# Side-chain swaps in an antibody Fv against a DUF427 domain-containing protein

The starting design is an antibody Fv modelled against a short helix and the neighbouring loops and strands of a DUF427 domain-containing protein. All structures and binding effects described here are predictions, not experimental results.

Target: MAKAVWKGATLAESDRYEVVEGNVYFPPEALNQAYFQPSDTHTVCGWKGTASYYPIVVNGEVNRDAAWYYPDPKPAAANIKGYVAFWRGVQVTR

Starting design: VH: QVQLVQSGAEVKKPGASVKVSCKAFGYTFSNYYMHWVRQAPGQGLEWVGWINLHSGVTNYAQKFQGRVTMTRDTSISTAYMELSRLRSDDTAVYYCARKNLLRNHLGIWGQGTMVTVSS VL: DIQMTQSPSSVSASVGDRVTIACRASESIGTKLNWYQQRPGKAPQLLIYAVSRLHSGVPSRFSGSGSGTDFTLTINSLQPEDFATYYCQQITVSQVTFGGGTKLEIK

Predicted complex (target, then binder):
């Protein structure tokens, strides 16, 4: 069971997840989408593709671009298509 | 099965209010945003607003500011839209729709609730 | 506010035809463009999201293209069940706008 928590809020919880480069990637159905907002932030990884980001909002506090995912990964990262990983102080356990 | 089931048709007089319900099945209700969209007879789709089902925060289309109130009751997995000071051009089918944030669309819709405003 | 202009407002076509529907945003919306199908008396159903991505269960005869302000829905080899009204939609946190709709009538 993997879990992502920030400021006492469970952002994601799943017994199904992927681990890539030490990061836990949660399936999209495991997210509490009410804590997320859209962002236009993108970065490029050479072998995974273009990452998109979500800010996290808990009780009015914003953690800018604290989640990322690959909507269209390159073939080597196909197993994490649409899966979401966390950073910037989000506590991830497994 | 993911499903949204709305309350039945309503007939109202001008100046009254209506409250439409939308009950969710088959998923964790409070994890999502809920949108409301209406359609006057023979007309296109018109967005009314959204509610964050977890926090209760709302955002209404400017046309409806001051007349619409969106609420929810998480204990019964039900969202509500109330429209006040009804007039004849509020006659429409009112839909609830669940937002998929990650894919940025309204993928799950209720069956619609007909609201008729006539004197 | 972003306006969505859809053309034509109606089209009459035969089974097997190719039909193209245009949608124009008043300002750039990038790829934040969806298409919905609404059969008479039914709720809208998602058809295409993010310009060109088919929703689950949507037949491959449907396709979407475009970017920025100009978008197109194409139906290849029109089927009797495609008789419906089609709506484009932009969707942001602050507003959602639908096109005026295109009613597809089968001859």
């Amino acid at each position: 069971m993997a879990k992502a928590v920030w400021k006492g809020a469970t952002l994601a919880e799943s017994d199904r997840y992927e681990v890539v480069e030490g990061n836990v990637y949660f399936p999209p159905e495991a997210l509490n989408q009410a804590y997320f907002q859209p962002s236009d932030t993108h970065t490029v990884c050479g072998w995974k593709g273009t990452a998109s980001y979500y800010p996290i909002v808990v009780n009015g506090e914003v953690n800018r671009d604290a989640a990322w995912y690959y909507p269209d990964p390159k073939p080597a990262a196909a197993n994490i298509k649409g899966y979401v990983a966390f950073w910037r102080g989000v506590q991830v356990t497994r | 099965q993911v499903q949204l089931v709305q309350s039945g048709a309503e007939v109202k007089k001008p100046g009254a209010s209506v409250k439409v319900s939308c009950k969710a099945f088959g998923y964790t209700f409070s994890n999502y945003y809920m949108h409301w969209v209406r359609q006057a007879p023979g007309q296109g789709l018109e967005w009314v607003g959204w509610i964050n089902l977890h926090s209760g925060v709302t955002n209404y289309a400017q046309k409806f500011q001051g007349r619409v109130t969106m609420t929810r009751d998480t204990s019964i997995s039900t969202a509500y839209m109330e429209l006040s000071r009804l007039r004849s051009d509020d006659t429409a089918v009112y839909y609830c729709a669940r937002k998929n944030l990650l894919r940025n669309h309204l993928g799950i819709w209720g069956q619609g609730t007909m609201v008729t405003v006539s004197s | 506010d972003i306006q969505m202009t859809q053309s034509p407002s109606s089209v009459s076509a035969s089974v097997g035809d190719r039909v193209t529907i245009a949608c124009r945003a008043s300002e750039s919306i990038g790829t934040k463009l969806n298409w919905y199908q609404q059969r008479p008396g039914k709720a809208p159903q998602l058809l295409i999201y993010a310009v060109s991505r088919l929703h689950s269960g949507v037949p491959s005869r449907f396709s979407g293209s475009g970017s920025g302000t100009d978008f197109t829905l194409t139906i290849n080899s029109l089927q009797p069940e495609d008789f419906a009204t089609y709506y484009c939609q932009q969707i942001t946190v602050s507003q959602v706008t639908f096109g005026g709709g295109t009613k597809l009538e089968i001859k």

Numbering is sequential along each chain. Heavy N31, Y32, N52 and H54 gather around target N32 to Y35, while heavy L101 and L102 in CDR-H3 lie against a hydrophobic patch that includes target L31, F36 and Y54. Light K32 and R53 form salt bridges with target D40 and D72, respectively, and light V93 rests on target P38.

## Design 1: heavy N31E + N52F

Heavy N31 in CDR-H1 hydrogen-bonds to target N32 and pairs backbones with target Q33 and A34. Heavy N52 in CDR-H2 bonds to the target A34 backbone. The design comes out far behind in the prediction, with no reliable placement. Lost amide hydrogen bonds could explain this, though either swap may be responsible.

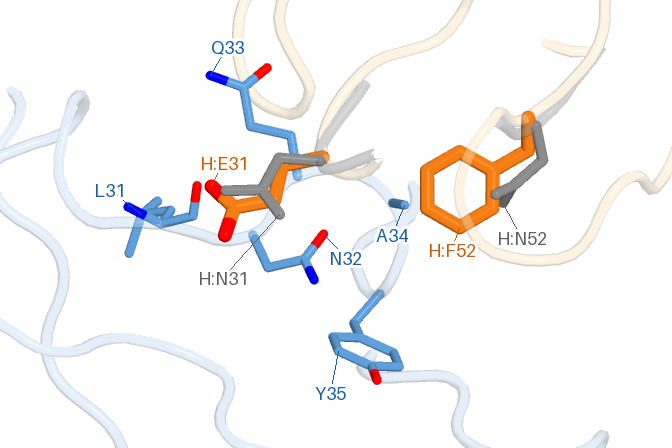
Heavy N31E + N52F overlaid on the parent pose near target L31 to Y35, with old side chains gray, new ones orange and target residues blue. Dashes in these pictures mark polar contacts in a single prediction; the text follows the consensus of the predictions, so the two can differ.

## Design 2: heavy Y32N + L101G

Heavy Y32 leans on target Q33. Heavy L101 bonds to that glutamine through its backbone and contacts target Q33, F36 and Y54. These swaps are expected to reduce affinity sharply, and the pose becomes uncertain. Both shrink side chains, probably leaving target surface uncovered.

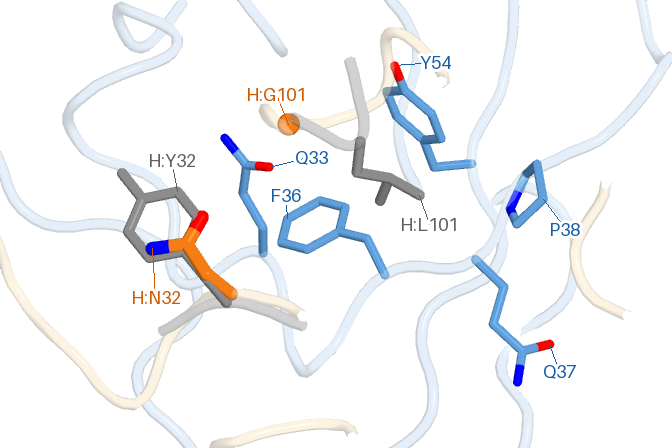
Heavy Y32N + L101G overlaid on the parent pose near target Q33, F36 and Y54.

## Design 3: heavy Y32T

Here only the ring against target Q33 is replaced. The prediction puts this design far behind, without a settled pose. A short, branched threonine probably cannot supply the broad face that the glutamine rests against.

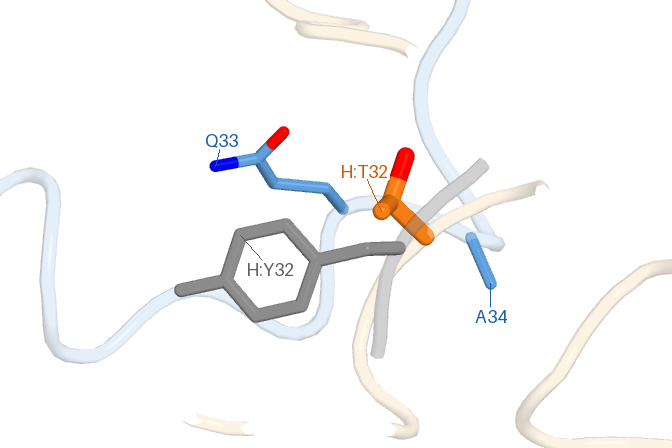
Heavy Y32T beside target Q33 and A34.

## Design 4: heavy Y32W + N100D

Both positions meet target Q33, heavy Y32 closely and heavy N100 glancingly. Predicted affinity is about unchanged, and the start remains the parent sequence. The tryptophan keeps the Q33 contact, the aspartate hydrogen-bonds to it, and heavy L101 now reaches target P38. Another large ring seems acceptable, but the added contacts bring no clear gain.

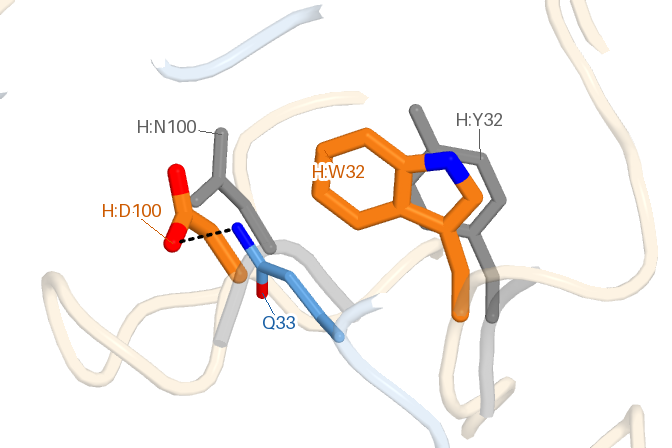
Heavy Y32W + N100D around target Q33.

## Design 5: heavy Y33T + light K32Y

Heavy Y33 brushes target Q33, A34, F36 and Q37, while light K32 in CDR-L1 pairs with target D40. A large drop in affinity is expected, and no dependable pose emerges. Losing the ring, the charge pair or both may be the cause.

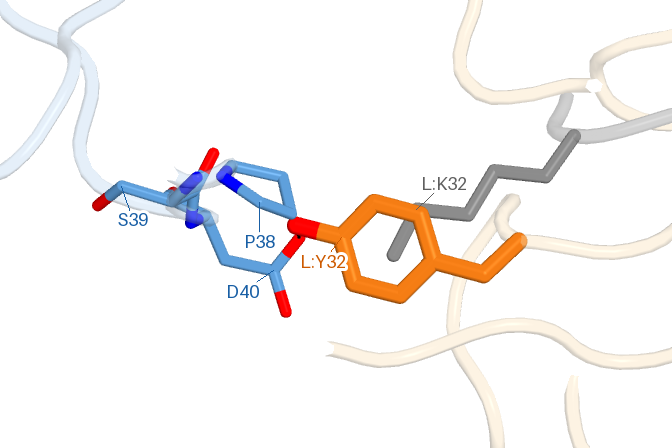
Light K32Y near target P38, S39 and D40.

## Design 6: heavy Y33F

This swap removes only the hydroxyl from the ring skimming target Q33, A34, F36 and Q37. It falls far behind in the prediction and cannot be placed with confidence. The hydroxyl appears important, although such faint starting contacts do not explain why.

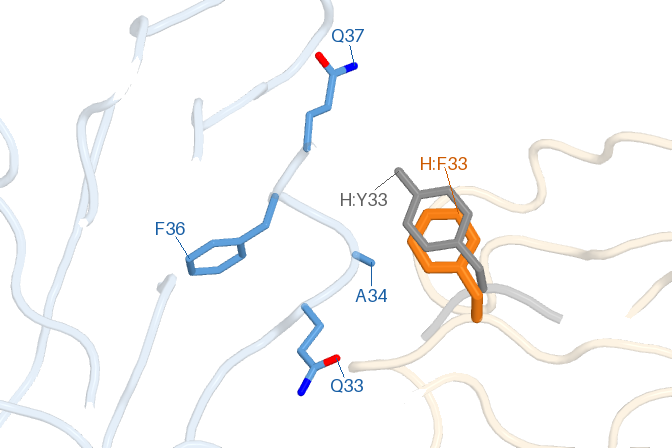
Heavy Y33F with target Q33, A34, F36 and Q37.

## Design 7: heavy S30W + Y32F

In CDR-H1, heavy S30 grazes target N32 and A34, and heavy Y32 covers target Q33. The pair is expected to reduce affinity greatly, leaving the pose unresolved. Tryptophan may crowd the helix, or the tyrosine hydroxyl may be missed.

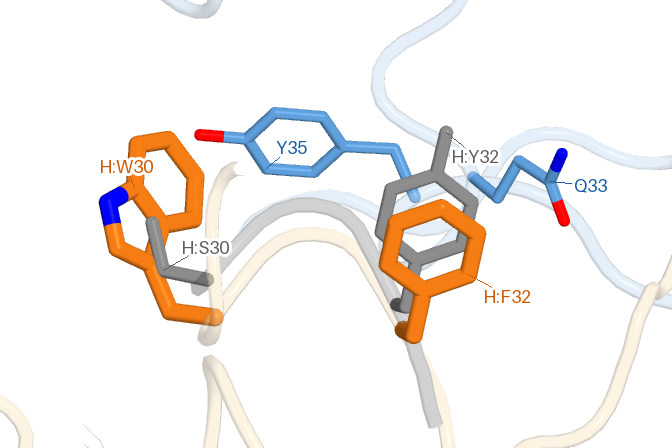
Heavy S30W + Y32F near target Q33 and Y35.

## Design 8: heavy L101V + light R53K

Heavy L101 sits against target Q33, F36 and Y54, and light R53 in CDR-L2 pairs with target D72. This design comes out far ahead in the prediction and becomes the parent sequence.

Valine keeps the backbone bond to target Q33 but now nestles against target F36, Q37 and P38, while lysine preserves the salt bridge. In this complex heavy L102 also reaches target F36 and Y69, and heavy Y33 bonds to the target F36 backbone. The shorter valine may let the loops seat better, though the lysine could share the credit.

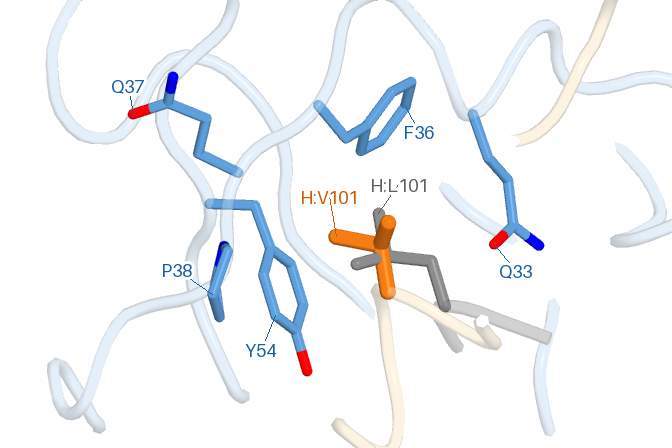
Heavy L101V among target Q33, F36, Q37, P38 and Y54.

## Design 9: heavy Y33F + light T31R

Heavy Y33 now rests on target A34 alongside its bond to the target F36 backbone. Light T31 has no lasting target contact. The design comes out behind in the prediction. Phenylalanine keeps the A34 contact but loses the hydrogen bond, and arginine finds no steady partner. As in design 6, the missing hydroxyl is the likely cost.

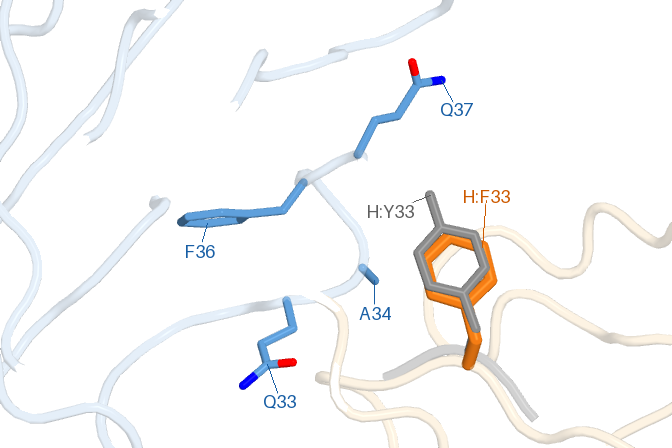
Heavy Y33F beside target Q33, A34, F36 and Q37.

## Design 10: heavy V101S + L102S

Heavy V101 covers target F36 to P38, and heavy L102 lies among target L31, F36, Y54 and Y69. Expected affinity falls steeply, with no trustworthy pose. Serines could still make backbone hydrogen bonds, so the loss probably reflects missing hydrophobic bulk.

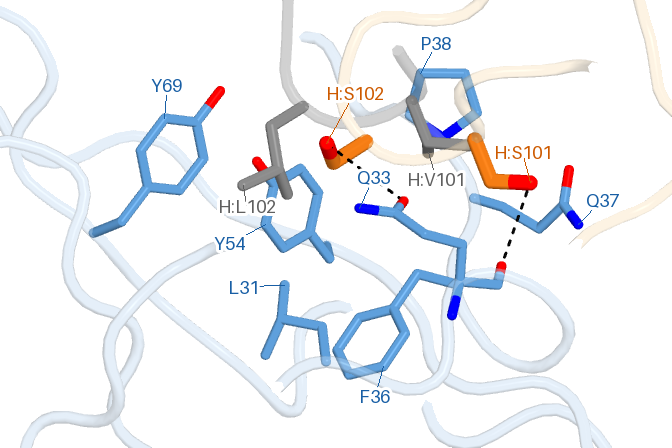
Heavy V101S + L102S facing target L31, F36, P38, Y54 and Y69.

## Design 11: heavy K99Y

Heavy K99 in CDR-H3 makes only marginal contact with target Q33 and P38. The swap is expected to enhance affinity and joins the parent sequence. Tyrosine touches the same residues just as lightly, so contacts do not explain the gain. It might help support the loop's shape.

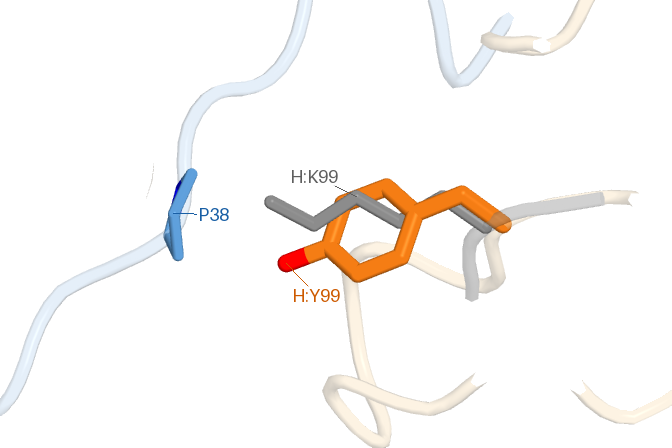
Heavy K99Y near target P38.

## Design 12: heavy H54Q

Heavy H54 in CDR-H2 lies against target A34 and Y35, hydrogen-bonding to the latter. The prediction is roughly level, and the parent sequence stays. Glutamine touches both residues but bonds to target N32 instead, apparently an even trade.

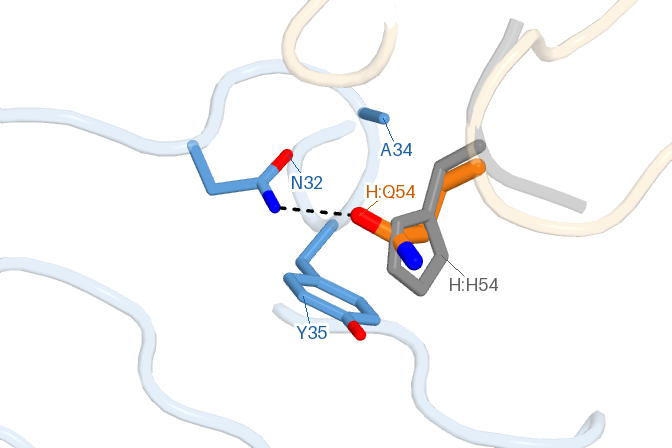
Heavy H54Q with target N32, A34 and Y35.

## Design 13: heavy N52F + V101L

Heavy N52 bonds to the target A34 backbone, and heavy V101 fits against target F36 to P38. Together the swaps land far behind in the prediction, with no convincing placement. Phenylalanine cannot make the asparagine's bond, and leucine may undo the seating seen in design 8. Neither effect is isolated.

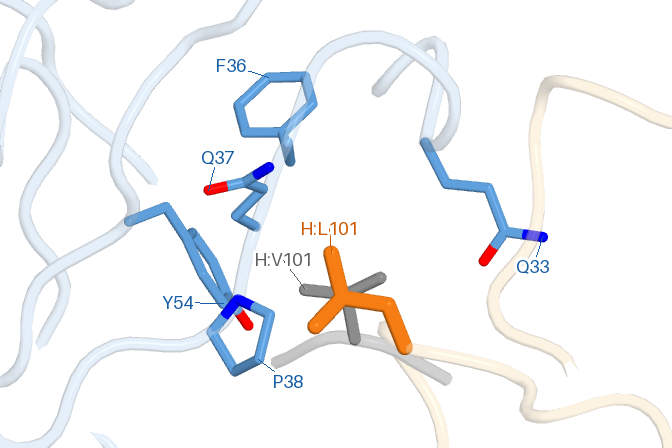
Heavy V101L among target Q33, F36, Q37, P38 and Y54.

## Design 14: heavy N31H + H54Q

Heavy N31 bonds to target N32 and the backbone of target L31, Q33 and A34, while heavy H54 bonds to target Y35. The pair comes out ahead in the prediction, and both swaps enter the parent sequence.

Histidine keeps the bonds to the target backbone and lies against both L31 and N32 there. It gives up the bond to target N32, which heavy Q54 now supplies. Since H54Q alone is neutral, the gain likely comes from the histidine or from the two swaps cooperating.

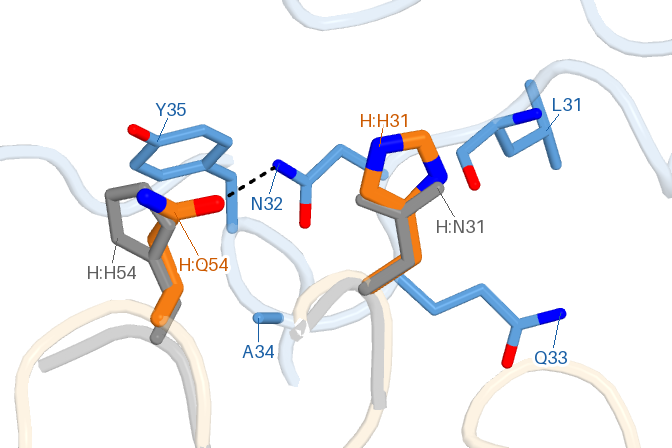
Heavy N31H + H54Q around target L31 to Y35.

## Design 15: heavy L102F + light V93F

Heavy L102 contacts target L31, F36, Y54 and Y69, and light V93 in CDR-L3 touches target P38. Little change in affinity is expected, so neither swap is kept. Heavy F102 adds contact with target Q33 and V84, and light F93 with target Q37. The smaller side chains may already cover the surface that matters.

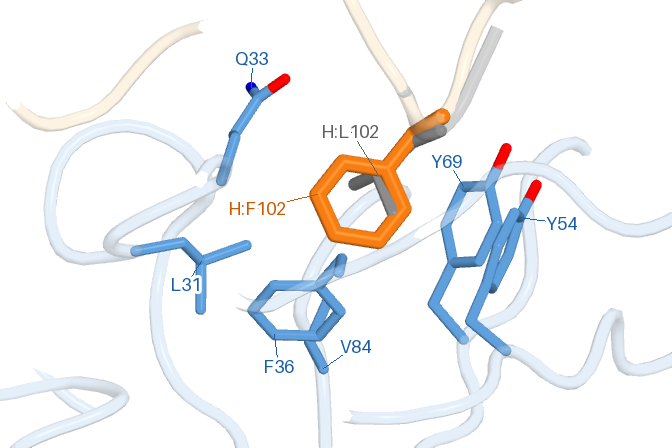
Heavy L102F among target L31, Q33, F36, Y54, Y69 and V84.

## The final design: heavy N31H + H54Q + K99Y + L101V + light R53K

Design 14 is the best overall, far ahead of the start in the prediction and with a confidently modelled interface.

Final design: VH: QVQLVQSGAEVKKPGASVKVSCKAFGYTFSHYYMHWVRQAPGQGLEWVGWINLQSGVTNYAQKFQGRVTMTRDTSISTAYMELSRLRSDDTAVYYCARYNVLRNHLGIWGQGTMVTVSS VL: DIQMTQSPSSVSASVGDRVTIACRASESIGTKLNWYQQRPGKAPQLLIYAVSKLHSGVPSRFSGSGSGTDFTLTINSLQPEDFATYYCQQITVSQVTFGGGTKLEIK

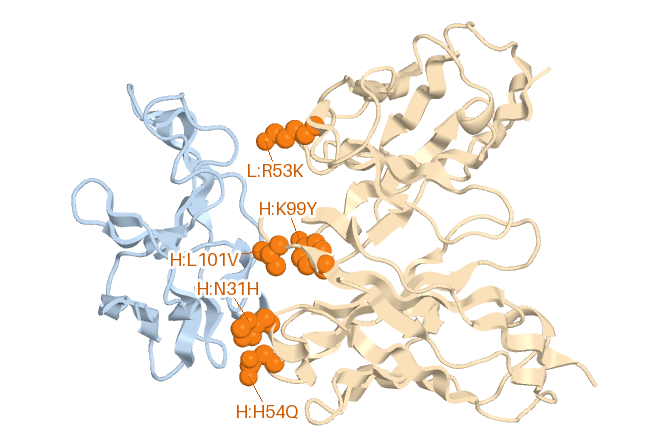
The final complex, with the target pale blue, the binder pale orange and side chains that differ from the start as orange spheres.

## What this target wants from a binder

Around the target helix, the predictions favor rings and neutral hydrogen-bonding groups: tyrosine or perhaps tryptophan at heavy 32 against target Q33, tyrosine at heavy 33 and asparagine at heavy 52 to reach the target backbone, and histidine at heavy 31 paired with glutamine at heavy 54.

At the hydrophobic patch, they favor compact valine at heavy 101, leucine or possibly phenylalanine at heavy 102, and tyrosine nearby at heavy 99. The favored light chain keeps positive charges at 32 and 53, opposite target D40 and D72, and a nonpolar residue at 93 over target P38.

The predictions argue most directly against shrinking heavy 32 or removing the hydroxyl at heavy 33. Paired swaps also caution against phenylalanine at heavy 52 and tiny or polar residues at heavy 101 and 102. Extra contacts alone are not enough to raise predicted affinity.